# Tuning a minibinder against a bacterial phytanoyl-CoA dioxygenase

The starting design was a 92-residue minibinder that laid two helices against a bacterial phytanoyl-CoA dioxygenase. Every structure and outcome here reflects how a prediction model saw the interface, and none came from an experiment.

Target sequence: MDATRDFDGVAANTYTGPPTLTDTQVLEVCREGYLMLPGIVSEDVNARTLAYMAEATSHEPSAIILEDWFREGVLLAPEVAGAVRSLLGAGFGLPVLMSSHRADRPLEAQGWHHDADSVFGQELNYLQVFYYPQDTPDEMGPTEVLPRSHIAETRRDIDWTGGVSTASPPGTVFITMYPILHRRAKATGTGVRHLLKYNYWRTTSPRRDWVIEPDFDLRGANYGGHHQAWWIARMFYWLCGDAERFSTVGGQGWPYSGSQQNQIGPSYGFPGPPRPDQQG

Starting binder: MRRVETRTIRIRIRAKKPKMSPDVFVLYVLQQALLQIAKEHGISVSSVNARLGSGSFSFSIPELKIREDGDDYIADALVEYTISDDDDDDDD

Predicted structure:
Amino acid sequence: MDATRDFDGVAANTYTGPPTLTDTQVLEVCREGYLMLPGIVSEDVNARTLAYMAEATSHEPSAIILEDWFREGVLLAPEVAGAVRSLLGAGFGLPVLMSSHRADRPLEAQGWHHDADSVFGQELNYLQVFYYPQDTPDEMGPTEVLPRSHIAETRRDIDWTGGVSTASPPGTVFITMYPILHRRAKATGTGVRHLLKYNYWRTTSPRRDWVIEPDFDLRGANYGGHHQAWWIARMFYWLCGDAERFSTVGGQGWPYSGSQQNQIGPSYGFPGPPRPDQQG
Amino acid sequence: MRRVETRTIRIRIRAKKPKMSPDVFVLYVLQQALLQIAKEHGISVSSVNARLGSGSFSFSIPELKIREDGDDYIADALVEYTISDDDDDDDD
């Protein structure tokens, strides 16, 4: 098939299933900066992934993405594809490149870090996703994440004691907002821990394309006592495609009025019920 | 301050038909173009992924011609990209 065309370089997805996150869960991702999907990849696919990785000679074995069983069984597993669709929209772009973050044990813990080029904003245009093909108990040095650290741009606001281990059963996938602080924990004993890392991409304008809760009220939602609740709510509004409406609702222009530094929580500028054309 | 380069390259990619469907071959072309850029600039796959996500790297294939040659697919791609001159790596 010969074709000449402009091409944006983003791989199309073939997922035709529904979004899987609720309003509450989307807000929780905005608040926490990550989402765990434990054990969602089948044992057969996990075993095939481990066999593939045993033969790989590169840190960058992106060729695994060419395998139908990997794309269908890992990248498009309904639980992760449904979550990614919820956060990035139905036309989300698939990973094209993958890196392996192999740990040959024992290893000392890494320091906490943001990945390079982190941007601390409310626009969610891509997701960084991690996959454990083997069981990963604490002694294997799982990744730790610092919840809510995707919001903080200064180190003085970080709760350095609040790390959460991603130790989990085989077939676990976890989704992060790219700026979240994370590290590999101390790994003890011997053996290898595999961790596969890749990104999904937004290709279309945001809209509320997730599982709508009939009586969802962003004003009464759980912000975890976070002093930047307005930041979390603004990201949620942006994901709904209501950023313009958010900036004009309530007359106070939250957070755009310039005088809103002492306004706390989401009582200003809340989206009403979504417009009929934005319901998923 | 980042220094940004704009580059245009032409690449030819070949693969055997029995190994790949046409859709997988398009994915292979994308993959090979990005890997060639990564190699040329001495940056990791993780760094390419990060830069695509953050917008510090733009990438497109404004012209992609795919044809068959016997048992092969052949792609001729015009690739355009911008890239900043940062040195980085992802830990876990």

The binder's first helix covered a hydrophobic patch formed by target Leu66, Val96 and Leu97. Its second helix ran past target Ser99 and His101 toward Asp117 and Trp201. A strand and loop lay along the target's N-terminal segment, and an acidic tail reached target His113.

Each variant was built on, and compared with, the reference: the best design up to that point.

## The rim and the hydrophobic patch

The first variant combined Arg2→Asp, in a loop, with Leu52→Phe, in the second helix. Arg2 had formed a salt bridge with target Asp117, and Leu52 had rested on target Trp201. Predicted binding was unchanged. The salt bridge disappeared, while Phe52 kept Trp201, reached target Phe7 and hydrogen-bonded through its backbone to target Arg5. Loss and gain may have cancelled.

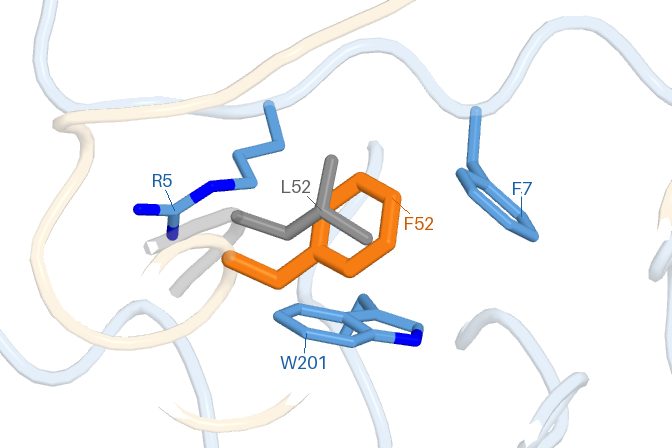
Leu52→Phe near target Arg5, Phe7 and Trp201, with the old side chain gray, the new one orange and target residues blue. Only one of the repeated predictions is pictured each time, with dashes for its possible hydrogen bonds; some don't hold up in repeat predictions, and the text doesn't count them.

Next came Leu27→Ile in the first helix and Asp91→Glu in the tail. Leu27 had touched target Leu66 and Val96, and Asp91 had met target His113. The modelled interaction held level. Ile27 kept only Leu66, binder Leu34 also lost Val96, and Glu91 found no lasting partner, so these losses appeared tolerable.

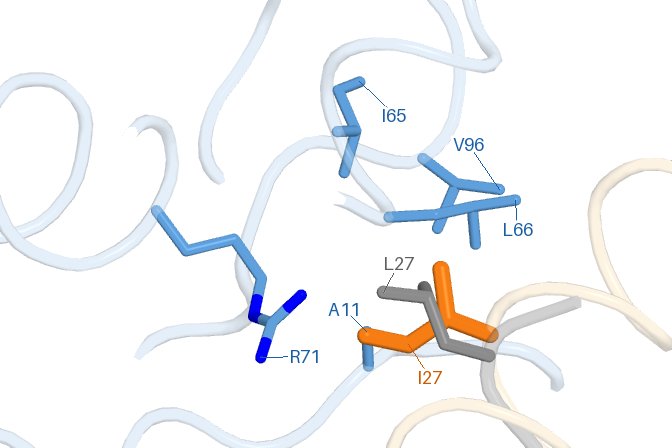
Leu27→Ile beside target Ile65, Leu66 and Val96.

Leu27→Val was then tested with Ser44→Ala and Ser60→Tyr. Whereas Leu27 sat in the hydrophobic patch, the loop residue Ser44 only grazed target Glu60, and the strand residue Ser60 only grazed target Phe7. This variant came out behind in the prediction. Val27 lost Val96, Ala44 stayed peripheral, and Tyr60 leaned on target Asp6. Since isoleucine had also lost Val96 without penalty, valine's smaller size or the bulky tyrosine was a likelier cause.

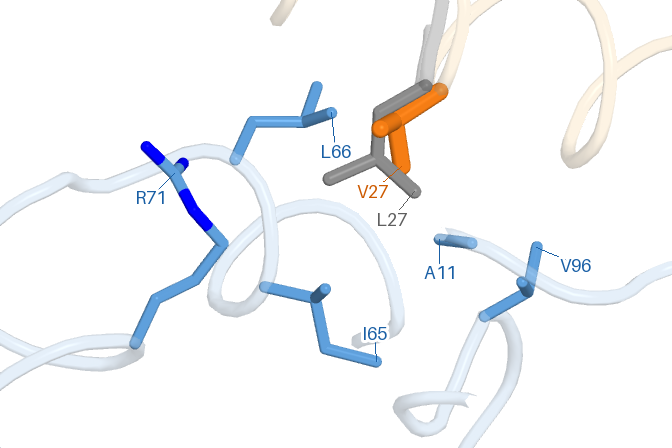
Leu27→Val with target Ile65, Leu66 and Val96.

## Polar contacts and the N-terminal segment

Ser46→Met, in the second helix, was paired with Glu68→Leu, in a strand. Ser46 had hydrogen-bonded to target Ser99 and His101, while Glu68 had brushed target Met1. No change in affinity was expected. Met46 lay against target His101, Asp115 and Lys197, perhaps making up in packing for the lost hydrogen bonds. Leu68 made no steady contact.

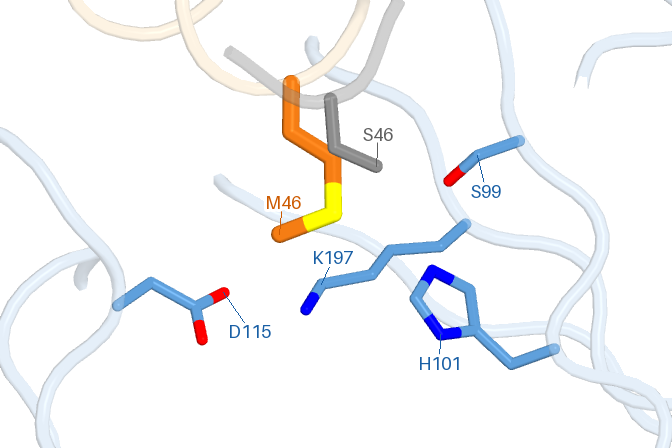
Ser46→Met among target Ser99, His101, Asp115 and Lys197.

Val26→Ser and Ser56→Ala altered a first-helix residue touching target Phe7 and a loop residue hydrogen-bonded to target Asp117. The prediction was a tie. Both contacts vanished and binder Leu27 picked up target Ile65, suggesting that neither old contact was essential.

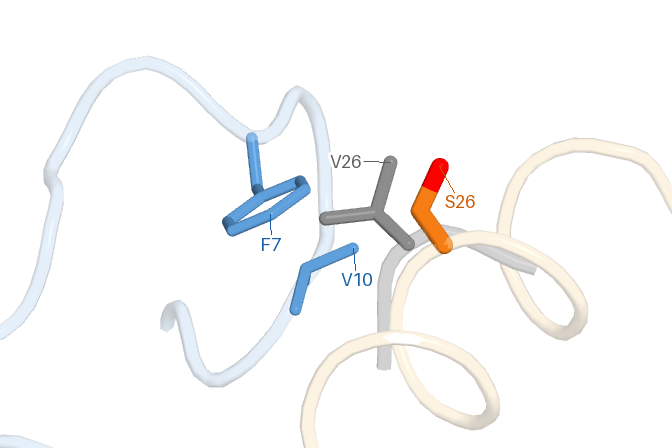
Val26→Ser near target Phe7 and Val10.

Another variant joined Glu40→Val with Ser46→Asp. Glu40, in the first helix, had no regular target partner, and Ser46 had its hydrogen bonds to target Ser99 and His101. The pair was predicted to stabilize the complex and became the reference. Asp46 preserved those bonds and added a salt bridge to target Lys197, and binder Leu64 met target Arg5. Val40 stayed off the interface. A carboxylate that both accepted hydrogen bonds and paired with lysine was the likely explanation, though it was not tested alone.

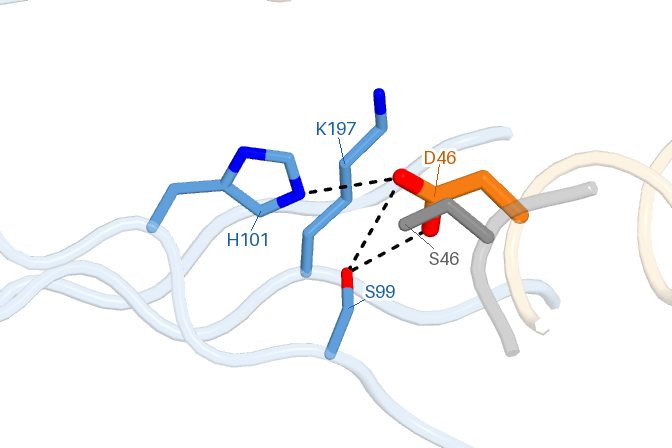
Ser46→Asp facing target Ser99, His101 and Lys197.

Ala50→Ser and Ser60→Glu followed. Ala50, in the second helix, had touched target Tyr178, and Ser60 had skimmed target Asp6, Phe7 and Asp8. Predicted binding was reduced. Ser50 kept Tyr178 and Glu60 still grazed Phe7, but binder Ser47 and Arg51 lost their polar bonds to target Asp117. Glutamate may also have been repelled by the target's nearby aspartates.

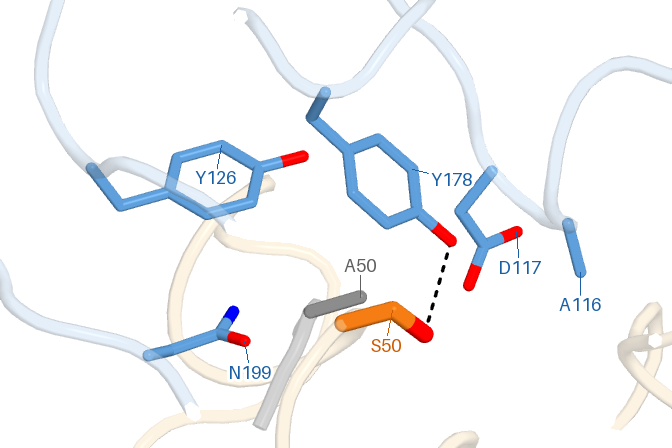
Ala50→Ser near target Asp117, Tyr126 and Tyr178.

## The tail and the middle of the second helix

Asp90→Glu and Asp91→Glu lengthened neighboring side chains in the tail. Asp90 had no steady partner, and Asp91 only glanced off the area around target His113 and Asp115. Predicted affinity stayed about the same. Neither glutamate settled on the target, as might be expected of a mobile tail, although binder Ile66 and Tyr73 gained contact with target Met1.

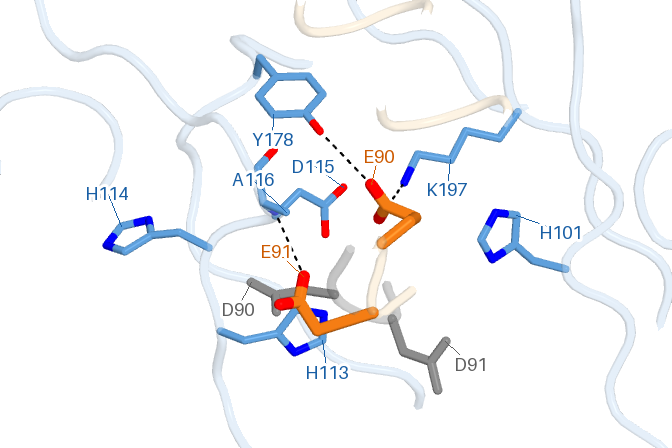
Asp90→Glu and Asp91→Glu with target His101, His113, Asp115 and Lys197.

Ser47→His and Asn49→Tyr both fell in the second helix. Ser47 had hydrogen-bonded to target Asp117, while Asn49 had bonded to the backbone of target Leu97 and to Asn199, and touched Trp201. The modelled interaction became much weaker. His47 rested on target Ala116 instead, and Tyr49 kept Leu97 and Trp201 but lost Asn199. Binder Leu64 also left target Arg5. The rings may have been too bulky for these polar sites.

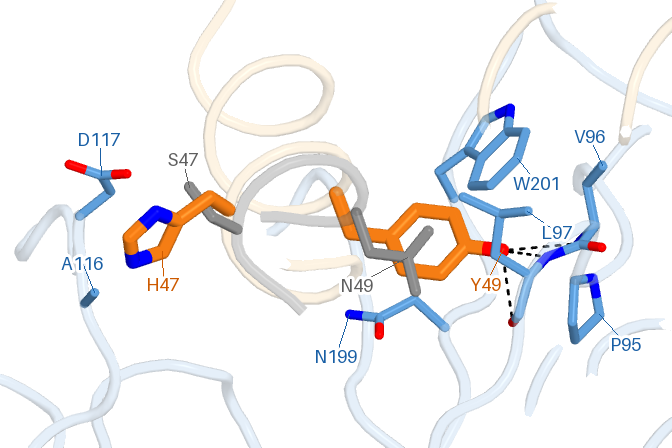
Asn49→Tyr and Ser47→His near target Leu97, Ala116, Asp117, Asn199 and Trp201.

The next variant carried Asp46→Asn, Asn49→Trp and Asp92→Thr. Asp46 had engaged target Ser99, His101 and Lys197, Asn49 had bonded to target Leu97 and Asn199, and Asp92 had touched target His101. The combination was expected to reduce affinity. Asn46 gave up the salt bridge and turned to target Asp115, Gln128 and Tyr178. Trp49 spread over target Pro95 to Leu97, Asn199 and Trp201 without hydrogen bonding, and Thr92 disengaged. Added surface apparently did not replace the polar pairings.

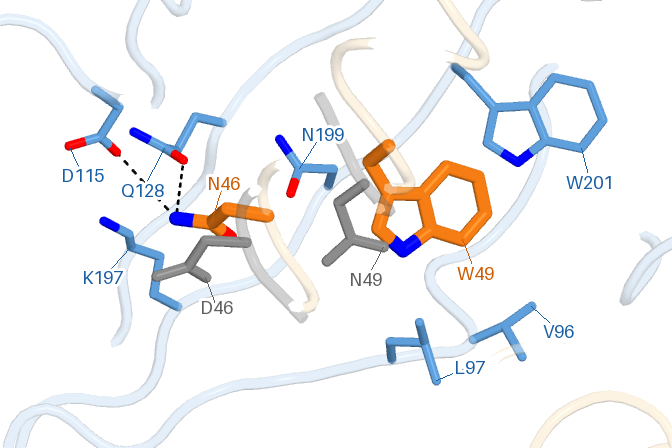
Asn49→Trp and Asp46→Asn with target Leu97, Asp115, Gln128, Lys197, Asn199 and Trp201.

Tyr28→Lys, in the first helix, came with Asp92→Asn. The old residues had touched target Leu66 and His101, respectively. The variant drew even in the prediction. Lys28 still lay on Leu66, probably using its hydrocarbon stem, while Asn92 lost contact.

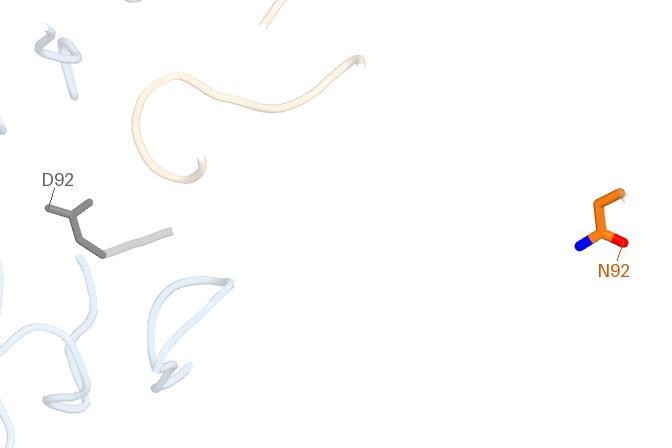
Asp92→Asn, with the old binder laid onto the new pose and no target residue close enough to be drawn.

## The faces of both helices

Leu30→Lys, Val48→Asn and Leu64→Met changed the first helix, the second helix and a strand. Leu30 had touched target Gly9 and Val96, Val48 target Leu97, and Leu64 target Arg5. The set was predicted to destabilize the complex severely. No reliable binding arrangement emerged, so new contacts could not be read. Placing a polar amide against Leu97 was one plausible cost, but the cause remained unresolved.

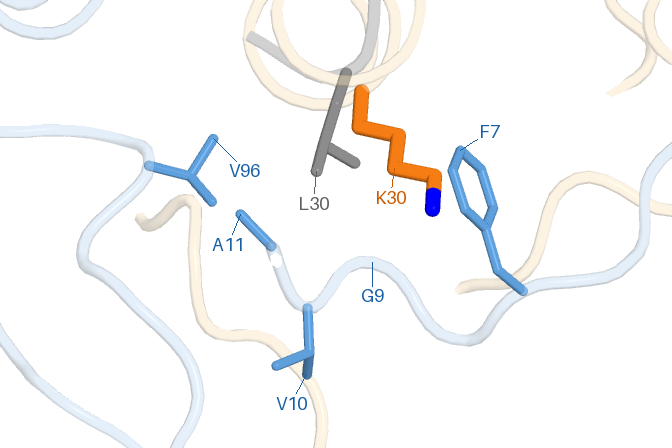
Leu30→Lys, with the variant laid onto the earlier design's pose, near target Phe7, Gly9, Val10 and Val96.

Leu27→Phe was combined with Ser54→Glu and Pro62→Ala. Leu27 had rested on target Leu66 and Val96, Ser54 in the second helix on target Val119, and the loop residue Pro62 lightly on target Thr4 to Asp6. This variant fell far behind in the prediction. Phe27 added target Val10, Ala11 and Ile65, Glu54 kept Val119, and Ala62 lost touch. The contacts alone did not explain the drop, though crowding by the ring, repulsion from target Asp117 or a looser loop might have contributed.

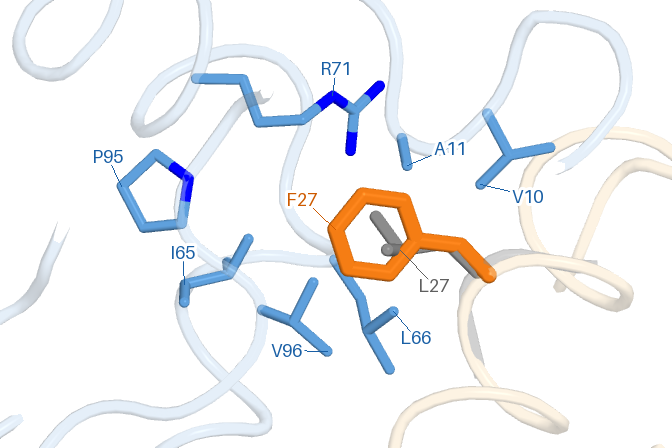
Leu27→Phe among target Val10, Ala11, Ile65, Leu66 and Val96.

Leu30→Lys was also tried with Asn49→Gln and Gly53→Ile. Leu30 had touched target Gly9 and Val96, and Asn49 had bonded to target Leu97 and Asn199. Gly53, in the second helix, had scarcely reached target Asn125, Tyr126 and Trp201. Predicted binding was improved, making this the new reference.

Lys30 hydrogen-bonded to the backbone of target Asp8 and Val10, so lysine here was unlikely to have caused the earlier collapse alone. Gln49 bonded to Asn199 and rested on Leu97. Ile53 nestled against target Tyr126, Tyr178 and Trp201, probably filling space that glycine had left empty. Binder Ser54 replaced Ser47 in bonding to target Asp117. No single mutation could be given the credit.

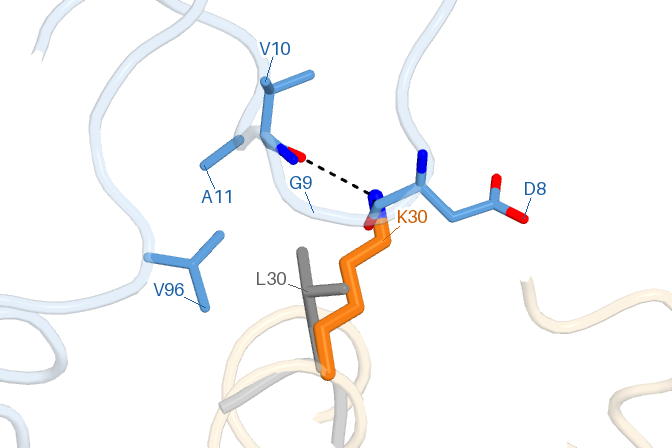
Leu30→Lys beside target Asp8, Gly9, Val10 and Val96.

## The interface as a whole

That last variant was the best overall, carrying Leu30→Lys, Glu40→Val, Ser46→Asp, Asn49→Gln and Gly53→Ile. Its interface was modelled with confidence, and its predicted binding was far better than that of the starting design.

Final binder: MRRVETRTIRIRIRAKKPKMSPDVFVLYVKQQALLQIAKVHGISVDSVQARLISGSFSFSIPELKIREDGDDYIADALVEYTISDDDDDDDD

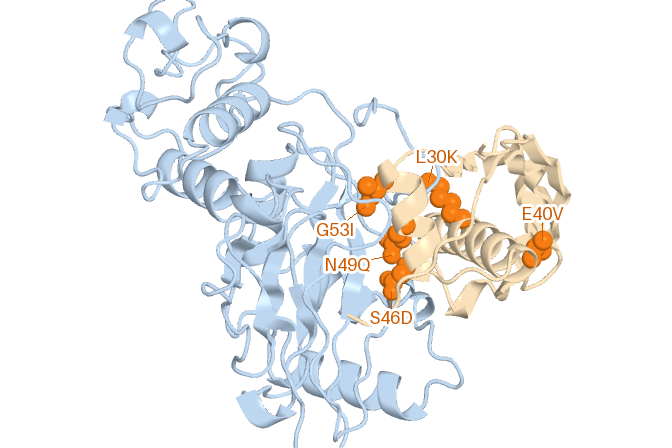
The final complex, with the target pale blue, the binder pale orange and side chains that differ from the start as orange spheres.

The predictions favored covering target Leu66, Val96 and Leu97 with aliphatic side chains at binder positions 24, 27, 34, 35, 45 and 48, with Gln31 bonding to the target backbone. They also favored an acid at binder position 46 facing target Lys197, an amide at 49 near target Asn199, a branched hydrophobe at 53 against the target's aromatic cluster, and lysine at 30 reaching its N-terminal backbone. The tail tolerated several substitutions.

The changes to avoid, each seen only in combination, were rings at binder positions 27, 47 and 49, valine at 27, a polar residue at 48, glutamate at 54, and larger side chains at 60.